The target was a bacterial HD-GYP domain-containing protein.

Target sequence: MKGESIPVEGRIVAVADVFDALTTTRPYKQPWSAEQAIGFLRENAGSHFDPAVVETFIARRGDIMAVMEQLRD

Starting binder sequence: HHNVSLDELLDVAIVVIGLFKLKDYKKRMKFLERIGKMKRFSRVSRRAKKIVRKAYKKGKKISKRDFIKKVIKELKNQ

This is the structural model for those sequences.
Amino acid sequence: MKGESIPVEGRIVAVADVFDALTTTRPYKQPWSAEQAIGFLRENAGSHFDPAVVETFIARRGDIMAVMEQLRD
Amino acid sequence: HHNVSLDELLDVAIVVIGLFKLKDYKKRMKFLERIGKMKRFSRVSRRAKKIVRKAYKKGKKISKRDFIKKVIKELKNQ
């Protein structure tokens, strides 16, 4: 199933949901670093995620890191 | 009507990823105030604060997916 049949908003949500899940603390697992989550998205681009959305999301890593820094305290 | 660009959609997703790591209303509003000082996120932050405030007043939880949809809808109406 190609990700292009879903509206672009939904394709973005899918990538963001996985990134969030991987980088969120779990009861018995350490969260992944942003870099580890990005690696997972790249590995699964085209099979589970729209590769264009994945690349655009990854290109925004600087903004992602800046926003996550604001979570301190 | 305003069409939301791919960059604006990503701005929403990025803000919401951070926002949804927080559960407390005051922490969420403080987070949104901080990121709103970044010019890139100021419009998204403003819309997100409105939605957070309304949900708090109603005592309702909003899923991440519905939150993103509401922010996008707000951006389309500007």
């Amino acid at each position: 199933m190609k990700g292009e049949s879903i509206p672009v908003e939904g394709r973005i949500v899918a990538v963001a949901d996985v990134f969030d899940a991987l980088t969120t603390t779990r009861p018995y697992k350490q969260p992944w670093s942003a870099e580890q989550a990005i690696g997972f998205l790249r590995e699964n681009a085209g099979s589970h995620f729209d590769p264009a959305v994945v690349e655009t999301f990854i290109a925004r890593r600087g903004d992602i890191m800046a926003v996550m820094e604001q979570l301190r305290d | 009507h305003h069409n939301v660009s791919l960059d604006e959609l990503l701005d929403v997703a990025i803000v919401v990823i951070g926002l949804f790591k927080l559960k407390d209303y005051k922490k969420r509003m403080k987070f949104l105030e901080r990121i709103g000082k970044m010019k890139r996120f100021s419009r998204v932050s403003r819309r997100a604060k409105k939605i957070v405030r309304k949900a708090y007043k109603k005592g309702k939880k909003i899923s991440k997916r519905d939150f993103i949809k509401k922010v996008i809808k707000e951006l389309k109406n500007q």

All structures and binding effects described here were predicted by computation, not measured.

## Variant 1

For the p.Leu22Val/p.Arg34Pro/p.Phe41Ile variant, predicted binding strength shrank relative to the starting design, the first baseline. In binder helix 2, Arg34 had hydrogen-bonded to the backbone of target Gln70 and Arg72, which proline cannot do. The smaller loop residues Val22 and Ile41 only grazed target Leu71 and Val67, respectively, and binder Arg40 lost its salt bridge to target Asp63.

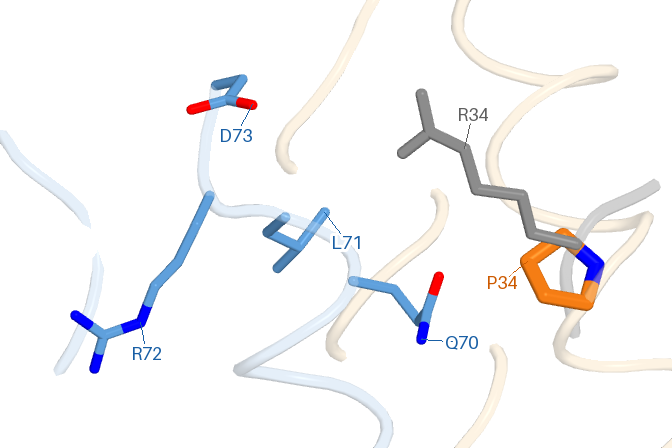
The p.Arg34Pro site, with the old side chain in gray, the new in orange, and target Gln70, Leu71, Arg72 and Asp73 in blue. Each close-up shows one of several predicted models, with close polar atoms joined by dashes; the text follows the consensus of the predictions, so the two can differ.

## Variant 2

When the binder took on p.Leu9Met/p.Asp11Ser, the predicted result was an improvement in binding. In helix 1, Met9 kept the contact with target Ile12 and reached Val8 in place of Glu9, a plausible match for a nonpolar chain. Ser11 replaced a salt bridge to target Arg60 with a hydrogen bond, while binder Asp7 took up the charge pairing. Both substitutions entered the baseline.

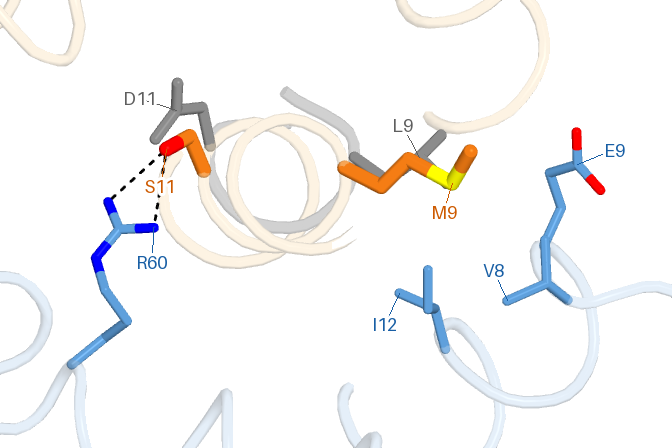
The p.Leu9Met/p.Asp11Ser sites with target Val8, Glu9, Ile12 and Arg60.

## Variant 3

For the binder carrying p.Ile17Met/p.Leu22Phe/p.Met38Phe, modelled association was strongly disfavored relative to the baseline. Met17 in helix 1 still met target Ala16, Phe19 and Phe57, and Phe22 still met target Leu71. Phe38, however, gave up target Ala66, and binder Lys21 lost its hydrogen bond to target Thr23. These modest shifts did not fully explain so large a decline.

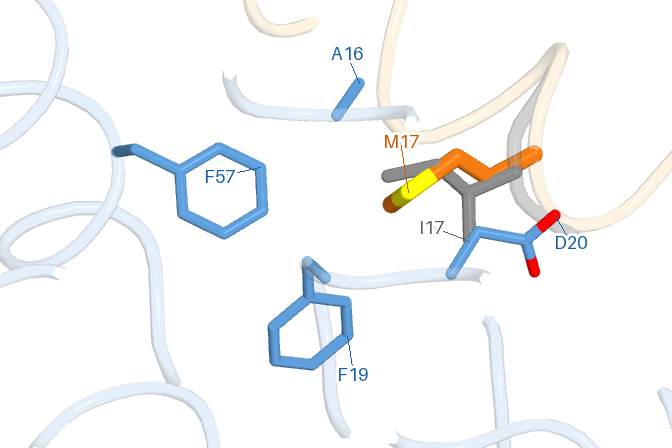
The p.Ile17Met site with target Ala16, Phe19, Asp20 and Phe57.

## Variant 4

The binder bearing p.Leu10Ala/p.Met38Phe/p.Arg40Leu was predicted to underperform the baseline by a wide margin. Leu10 in helix 1 had rested against target Ile12, Thr56 and Phe57, a largely nonpolar patch that alanine was probably too short to fill. In the loop after helix 2, Phe38 made no lasting contact and Leu40 forfeited the salt bridge to target Asp63.

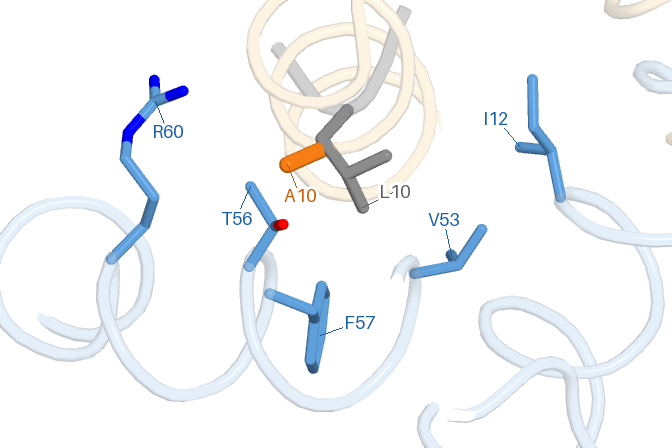
The p.Leu10Ala site with target Ile12, Val53, Thr56, Phe57 and Arg60.

## Variant 5

For the p.Asp7Lys/p.Lys21Leu/p.Phe31Gln variant, expected binding strength fell sharply, and the binder could not be placed reliably. Lys21 in helix 1 had formed a salt bridge with target Asp20 and hydrogen bonds with Thr23 and Thr24, none of which a leucine side chain can supply. Also removed were binder Asp7's charge pairing with target Arg60 and the ring with which binder Phe31 had covered target Val67, Gln70 and Leu71.

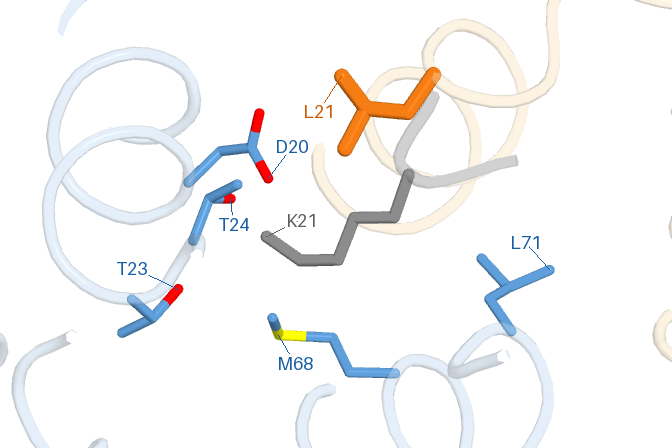
The p.Lys21Leu site with target Asp20, Thr23, Thr24, Met68 and Leu71.

## Variant 6

Introducing p.Ser11Gln/p.Gly18Val/p.Arg40Lys led to a predicted loss of binding. Val18 in helix 1 added contact with target Val67, Met68 and Leu71, and Lys40 preserved the salt bridge to target Asp63. Gln11, however, lost the hydrogen bond to target Arg60, as did the backbone of binder Asp7. The longer side chain may have fitted poorly beside that arginine.

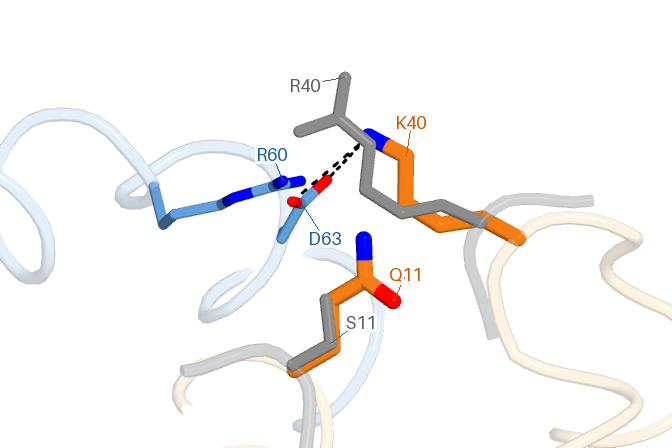
The p.Ser11Gln/p.Arg40Lys sites with target Arg60 and Asp63.

## Variant 7

With p.Leu6Ile/p.Ile17Leu/p.Phe41Met, association was computed to be far less favorable than for the baseline. Ile6 in helix 1 lost target Ile12, and Met41 lacked the ring's contacts with target Asp63 and Val67. Leu17 kept target Phe19 but exchanged Ala16 and Phe57 for Asp20, suggesting that side-chain shape mattered here as well as hydrophobicity.

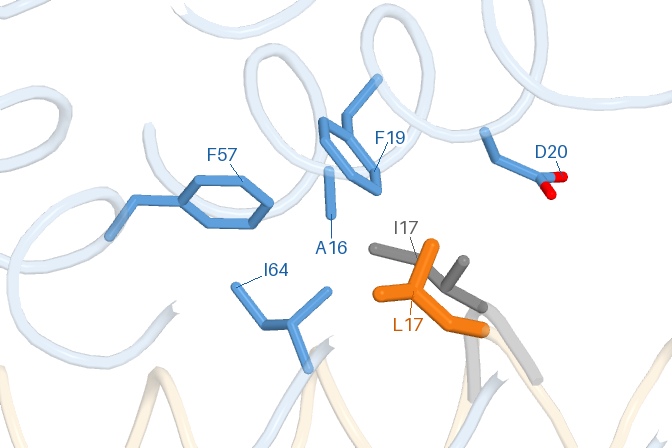
The p.Ile17Leu site with target Ala16, Phe19, Asp20, Phe57 and Ile64.

## Variant 8

The binder bearing p.Ile35Ala/p.Lys64Leu/p.Lys76Arg outperformed the baseline in the predictions. In helix 4, Leu64 surrendered salt bridges to target Asp17 and Asp20 and instead lay against Ala16 and Asp20. Exposed ion pairs often contribute little, so nonpolar burial may have been the better bargain. Arg76 maintained the salt bridge to target Glu9, while Ala35 in helix 2 withdrew from target Val67 and Gln70. All three substitutions were carried forward.

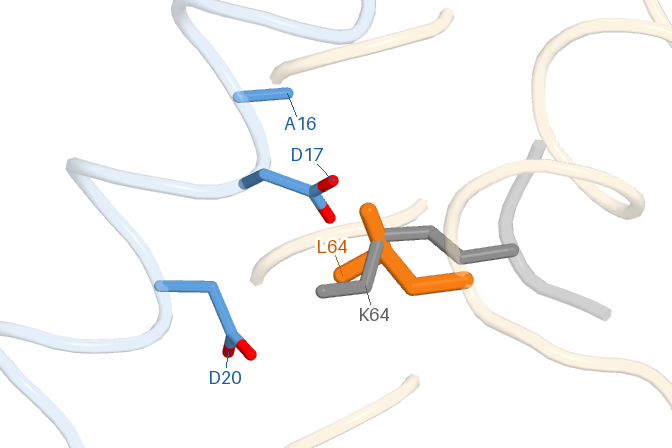
The p.Lys64Leu site with target Ala16, Asp17 and Asp20.

## Variant 9

For the p.Ser11Lys/p.Ile17Met variant, predicted binding strength dropped steeply. Lys11 lost the hydrogen bond to target Arg60 and introduced a like charge in its vicinity, and binder Asp7 lost its backbone bond to that arginine. Met17 retained isoleucine's partners, so any cost of its greater flexibility was not apparent from the contacts.

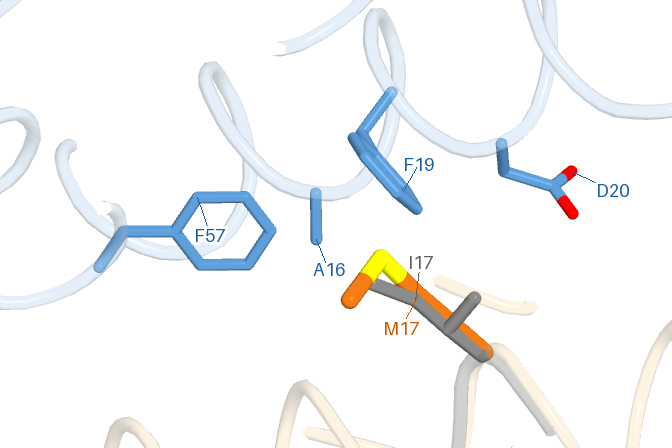
The p.Ile17Met site with target Ala16, Phe19, Asp20 and Phe57.

## Variant 10

When the binder took on p.Leu10Gly/p.Lys21Asn, the modelled result was a large loss of binding. Gly10 all but vacated the patch at target Ile12, Thr56 and Phe57, and may also have loosened helix 1. Short, uncharged Asn21 touched target Met68 but reproduced none of lysine's bonds to target Asp20, Thr23 and Thr24.

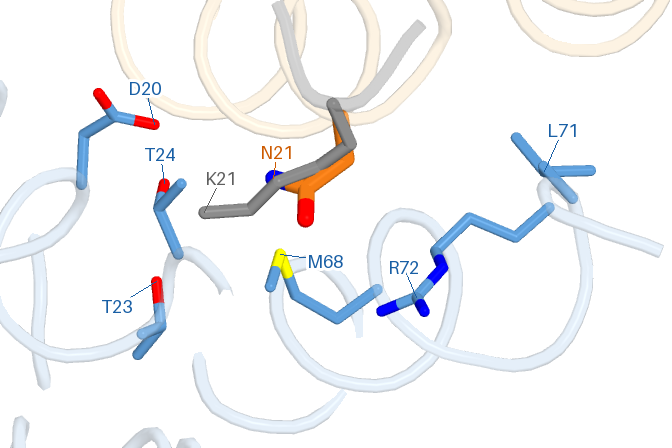
The p.Lys21Asn site with target Asp20, Thr23, Thr24, Met68, Leu71 and Arg72.

## Variant 11

For the binder carrying p.Leu6Glu/p.Ala35Val/p.Lys69Leu, predicted association was favored over the baseline. Val35 restored helix 2's contact with target Val67 and Gln70 at this position, and Leu69 in helix 4 lay against target Glu9 as well as Val13. Glu6 left target Ile12 and Thr56 for Val8. The added nonpolar contact at binder positions 35 and 69 may have supplied the gain, and the three substitutions joined the baseline together.

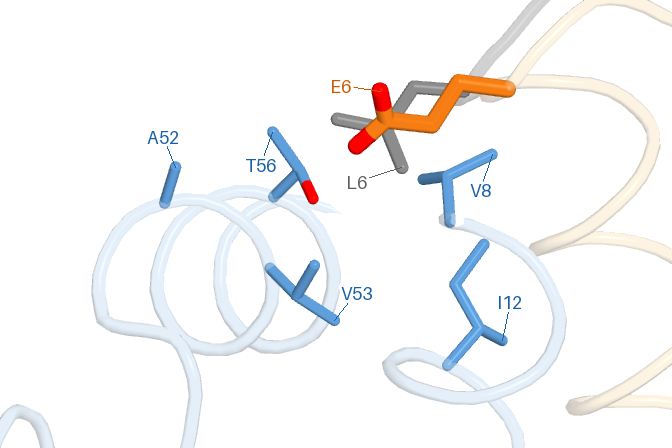
The p.Leu6Glu site with target Val8, Ile12, Ala52, Val53 and Thr56.

## Variant 12

The binder bearing p.Leu10Gln/p.Lys21Phe/p.Leu69Lys was predicted to fall far below the baseline, and no dependable binding arrangement emerged. Gln10 put a polar group where leucine had met target Ile12 and Phe57, and Phe21 offered no charge for target Asp20. Lys69 had been tolerated in earlier baselines, making the other two substitutions likelier causes.

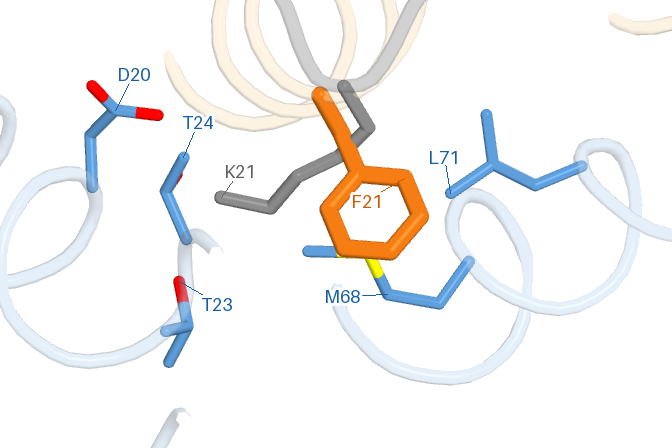
The p.Lys21Phe site, laid onto the earlier design's pose, with target Asp20, Thr23, Thr24, Met68 and Leu71.

## Variant 13

For the p.Ala13Thr/p.Ile14Thr/p.Arg76Lys variant, computed binding strength shrank markedly. In helix 1, Thr14 kept target Ile64 and Val67 but lost Arg60 and Asp63, while Thr13 settled against target Ala16. Hydroxyl groups beside these nonpolar residues were probably costly to bury, and threonine is also a poor helix former. Lys76 still paired with target Glu9.

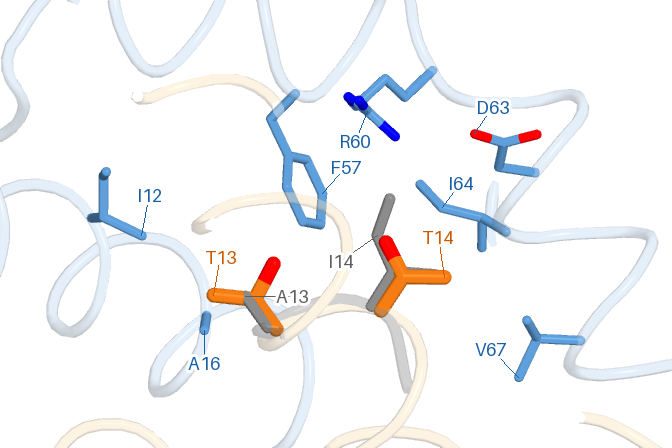
The p.Ala13Thr/p.Ile14Thr sites with target Ile12, Ala16, Phe57, Arg60, Asp63, Ile64 and Val67.

## Variant 14

Introducing p.Asp7Lys/p.Leu10Phe/p.Phe20Met produced essentially no change in predicted binding. Phe10 kept leucine's partners and extended to target Val53, suggesting room for a larger hydrophobic group. Lys7 lost the salt bridge to target Arg60 but retained the backbone hydrogen bond. Met20 in helix 1, like its predecessor, only brushed target Asp20. The baseline was kept.

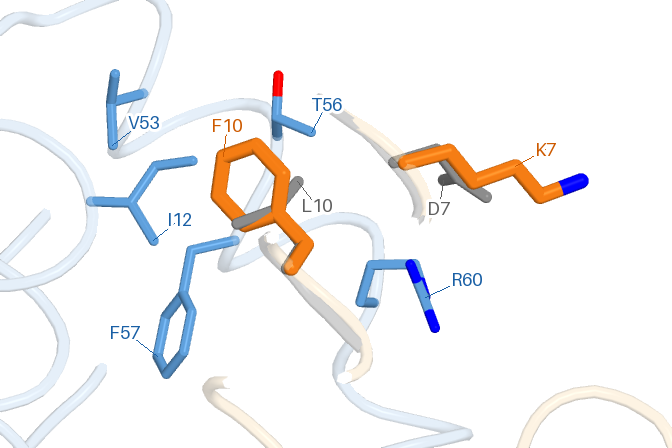
The p.Asp7Lys/p.Leu10Phe sites with target Ile12, Val53, Thr56, Phe57 and Arg60.

## Variant 15

With p.Asp7Gln/p.Asp24Ser/p.Ala48Val, modelled association was on par with the baseline, which was retained. Gln7 replaced the salt bridge to target Arg60 with a hydrogen bond and kept the backbone bond, again suggesting that the negative charge was dispensable. Binder positions 24, in a loop, and 48, in helix 3, had no lasting target contact before or after.

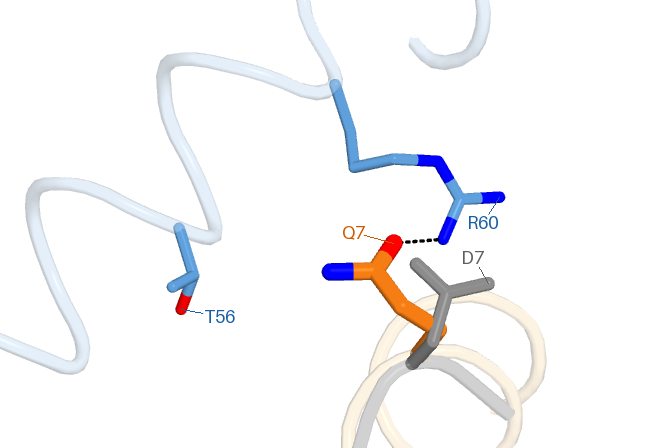
The p.Asp7Gln site with target Thr56 and Arg60.

## Variant 16

The binder bearing p.Leu22Ile/p.Leu64Asn/p.Arg76Lys was predicted to underperform the baseline. Asn64 gained a hydrogen bond to target Asp20 but lost leucine's packing against Ala16 and Asp20, consistent with a preference for nonpolar contact here. Ile22 and Lys76 kept their respective target partners, Leu71 and Glu9.

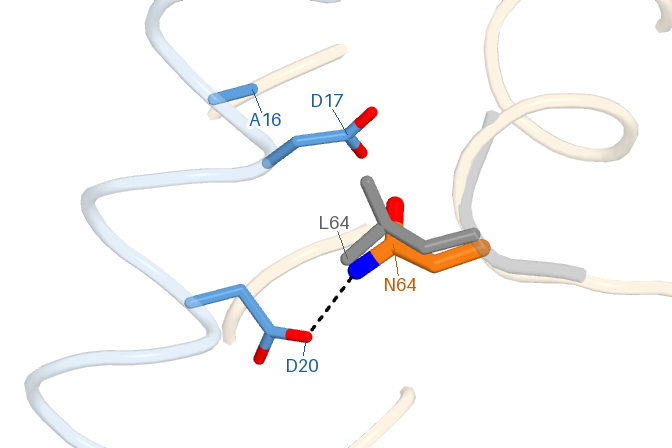
The p.Leu64Asn site with target Ala16, Asp17 and Asp20.

## Variant 17

For the p.Phe41Leu/p.Ile68Trp variant, expected binding strength declined. Trp68 in helix 4 spread beyond target Val13 to Glu9 and Ile12, but binder Leu10 lost target Ile12 and binder Leu64 lost target Ala16, possibly through crowding. Leu41 made only glancing contacts where phenylalanine had rested against target Asp63 and Val67.

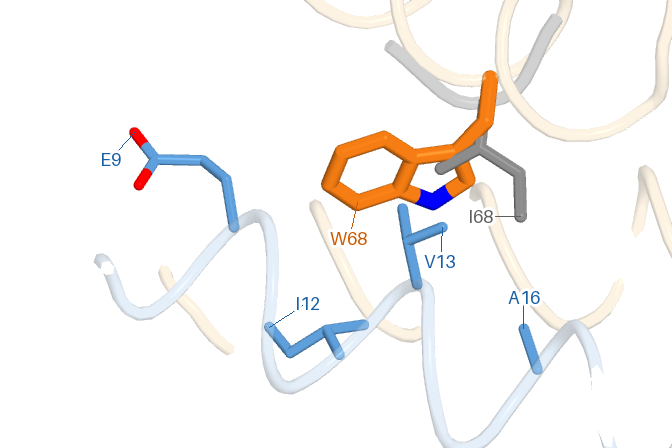
The p.Ile68Trp site with target Glu9, Ile12, Val13 and Ala16.

## Variant 18

When the binder took on p.Lys21Leu/p.Arg34Leu/p.Ile72His, the predicted result was a severe loss of binding, with no trustworthy placement on the target. Arg34 had touched target Gln70 and Asp73, whereas Ile72 in helix 4 had scarcely reached target Glu9. Loss of binder Lys21, common to every variant that could not be placed, was the likeliest cause.

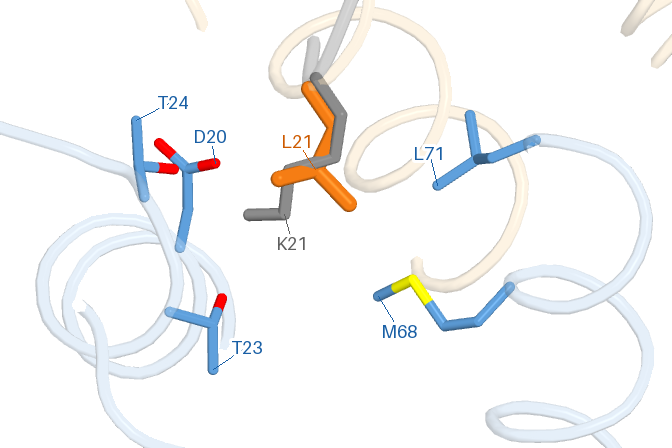
The p.Lys21Leu site, laid onto the earlier design's pose, with target Asp20, Thr23, Thr24, Met68 and Leu71.

## The resulting design

Variant 11 was the best overall, with a confidently modelled interface and far better predicted binding than the starting design. It carried p.Leu6Glu/p.Leu9Met/p.Asp11Ser/p.Ile35Val/p.Lys64Leu/p.Lys69Leu/p.Lys76Arg.

Final binder sequence: HHNVSEDEMLSVAIVVIGLFKLKDYKKRMKFLERVGKMKRFSRVSRRAKKIVRKAYKKGKKISLRDFILKVIKELRNQ

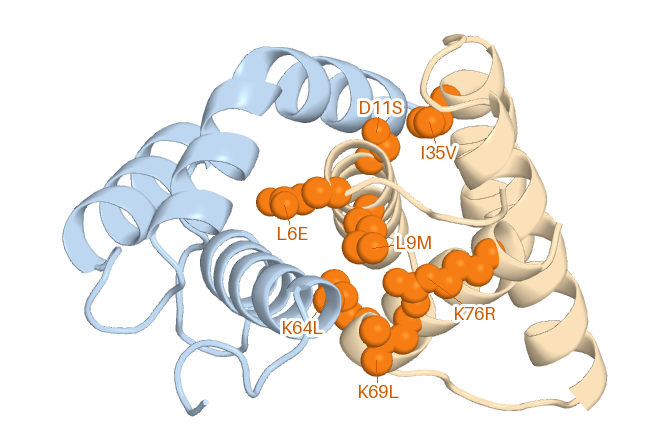
The whole final complex, with the target in pale blue, the binder in pale orange, and side chains that differ from the start as orange spheres.

Because substitutions always came in groups, the role of each position remained an inference. The predictions favored a helix 1 with leucine or phenylalanine at position 10 against target Ile12 and Phe57, isoleucine at 14 against target Ile64 and Val67, and isoleucine at 17 against target Ala16, Phe19 and Phe57. Lysine at binder position 21 appeared central, bonding to target Asp20, Thr23 and Thr24. Beside target Arg60, a small serine was favored at binder position 11, while position 7 tolerated either charge or none.

Around this core, the predictions favored nonpolar side chains: binder Phe31, Val35 and Phe41 over target Val67, and binder Met9, Leu64 and Leu69 by target Val8, Ala16 and Val13, respectively. Binder Arg40 and Arg76 supplied salt bridges to target Asp63 and Glu9. The changes to avoid, on these predictions, were replacing binder Lys21, Ile17 or Phe41, placing small or polar residues at positions 10 and 14, lengthening the side chain at 11, and possibly crowding position 68.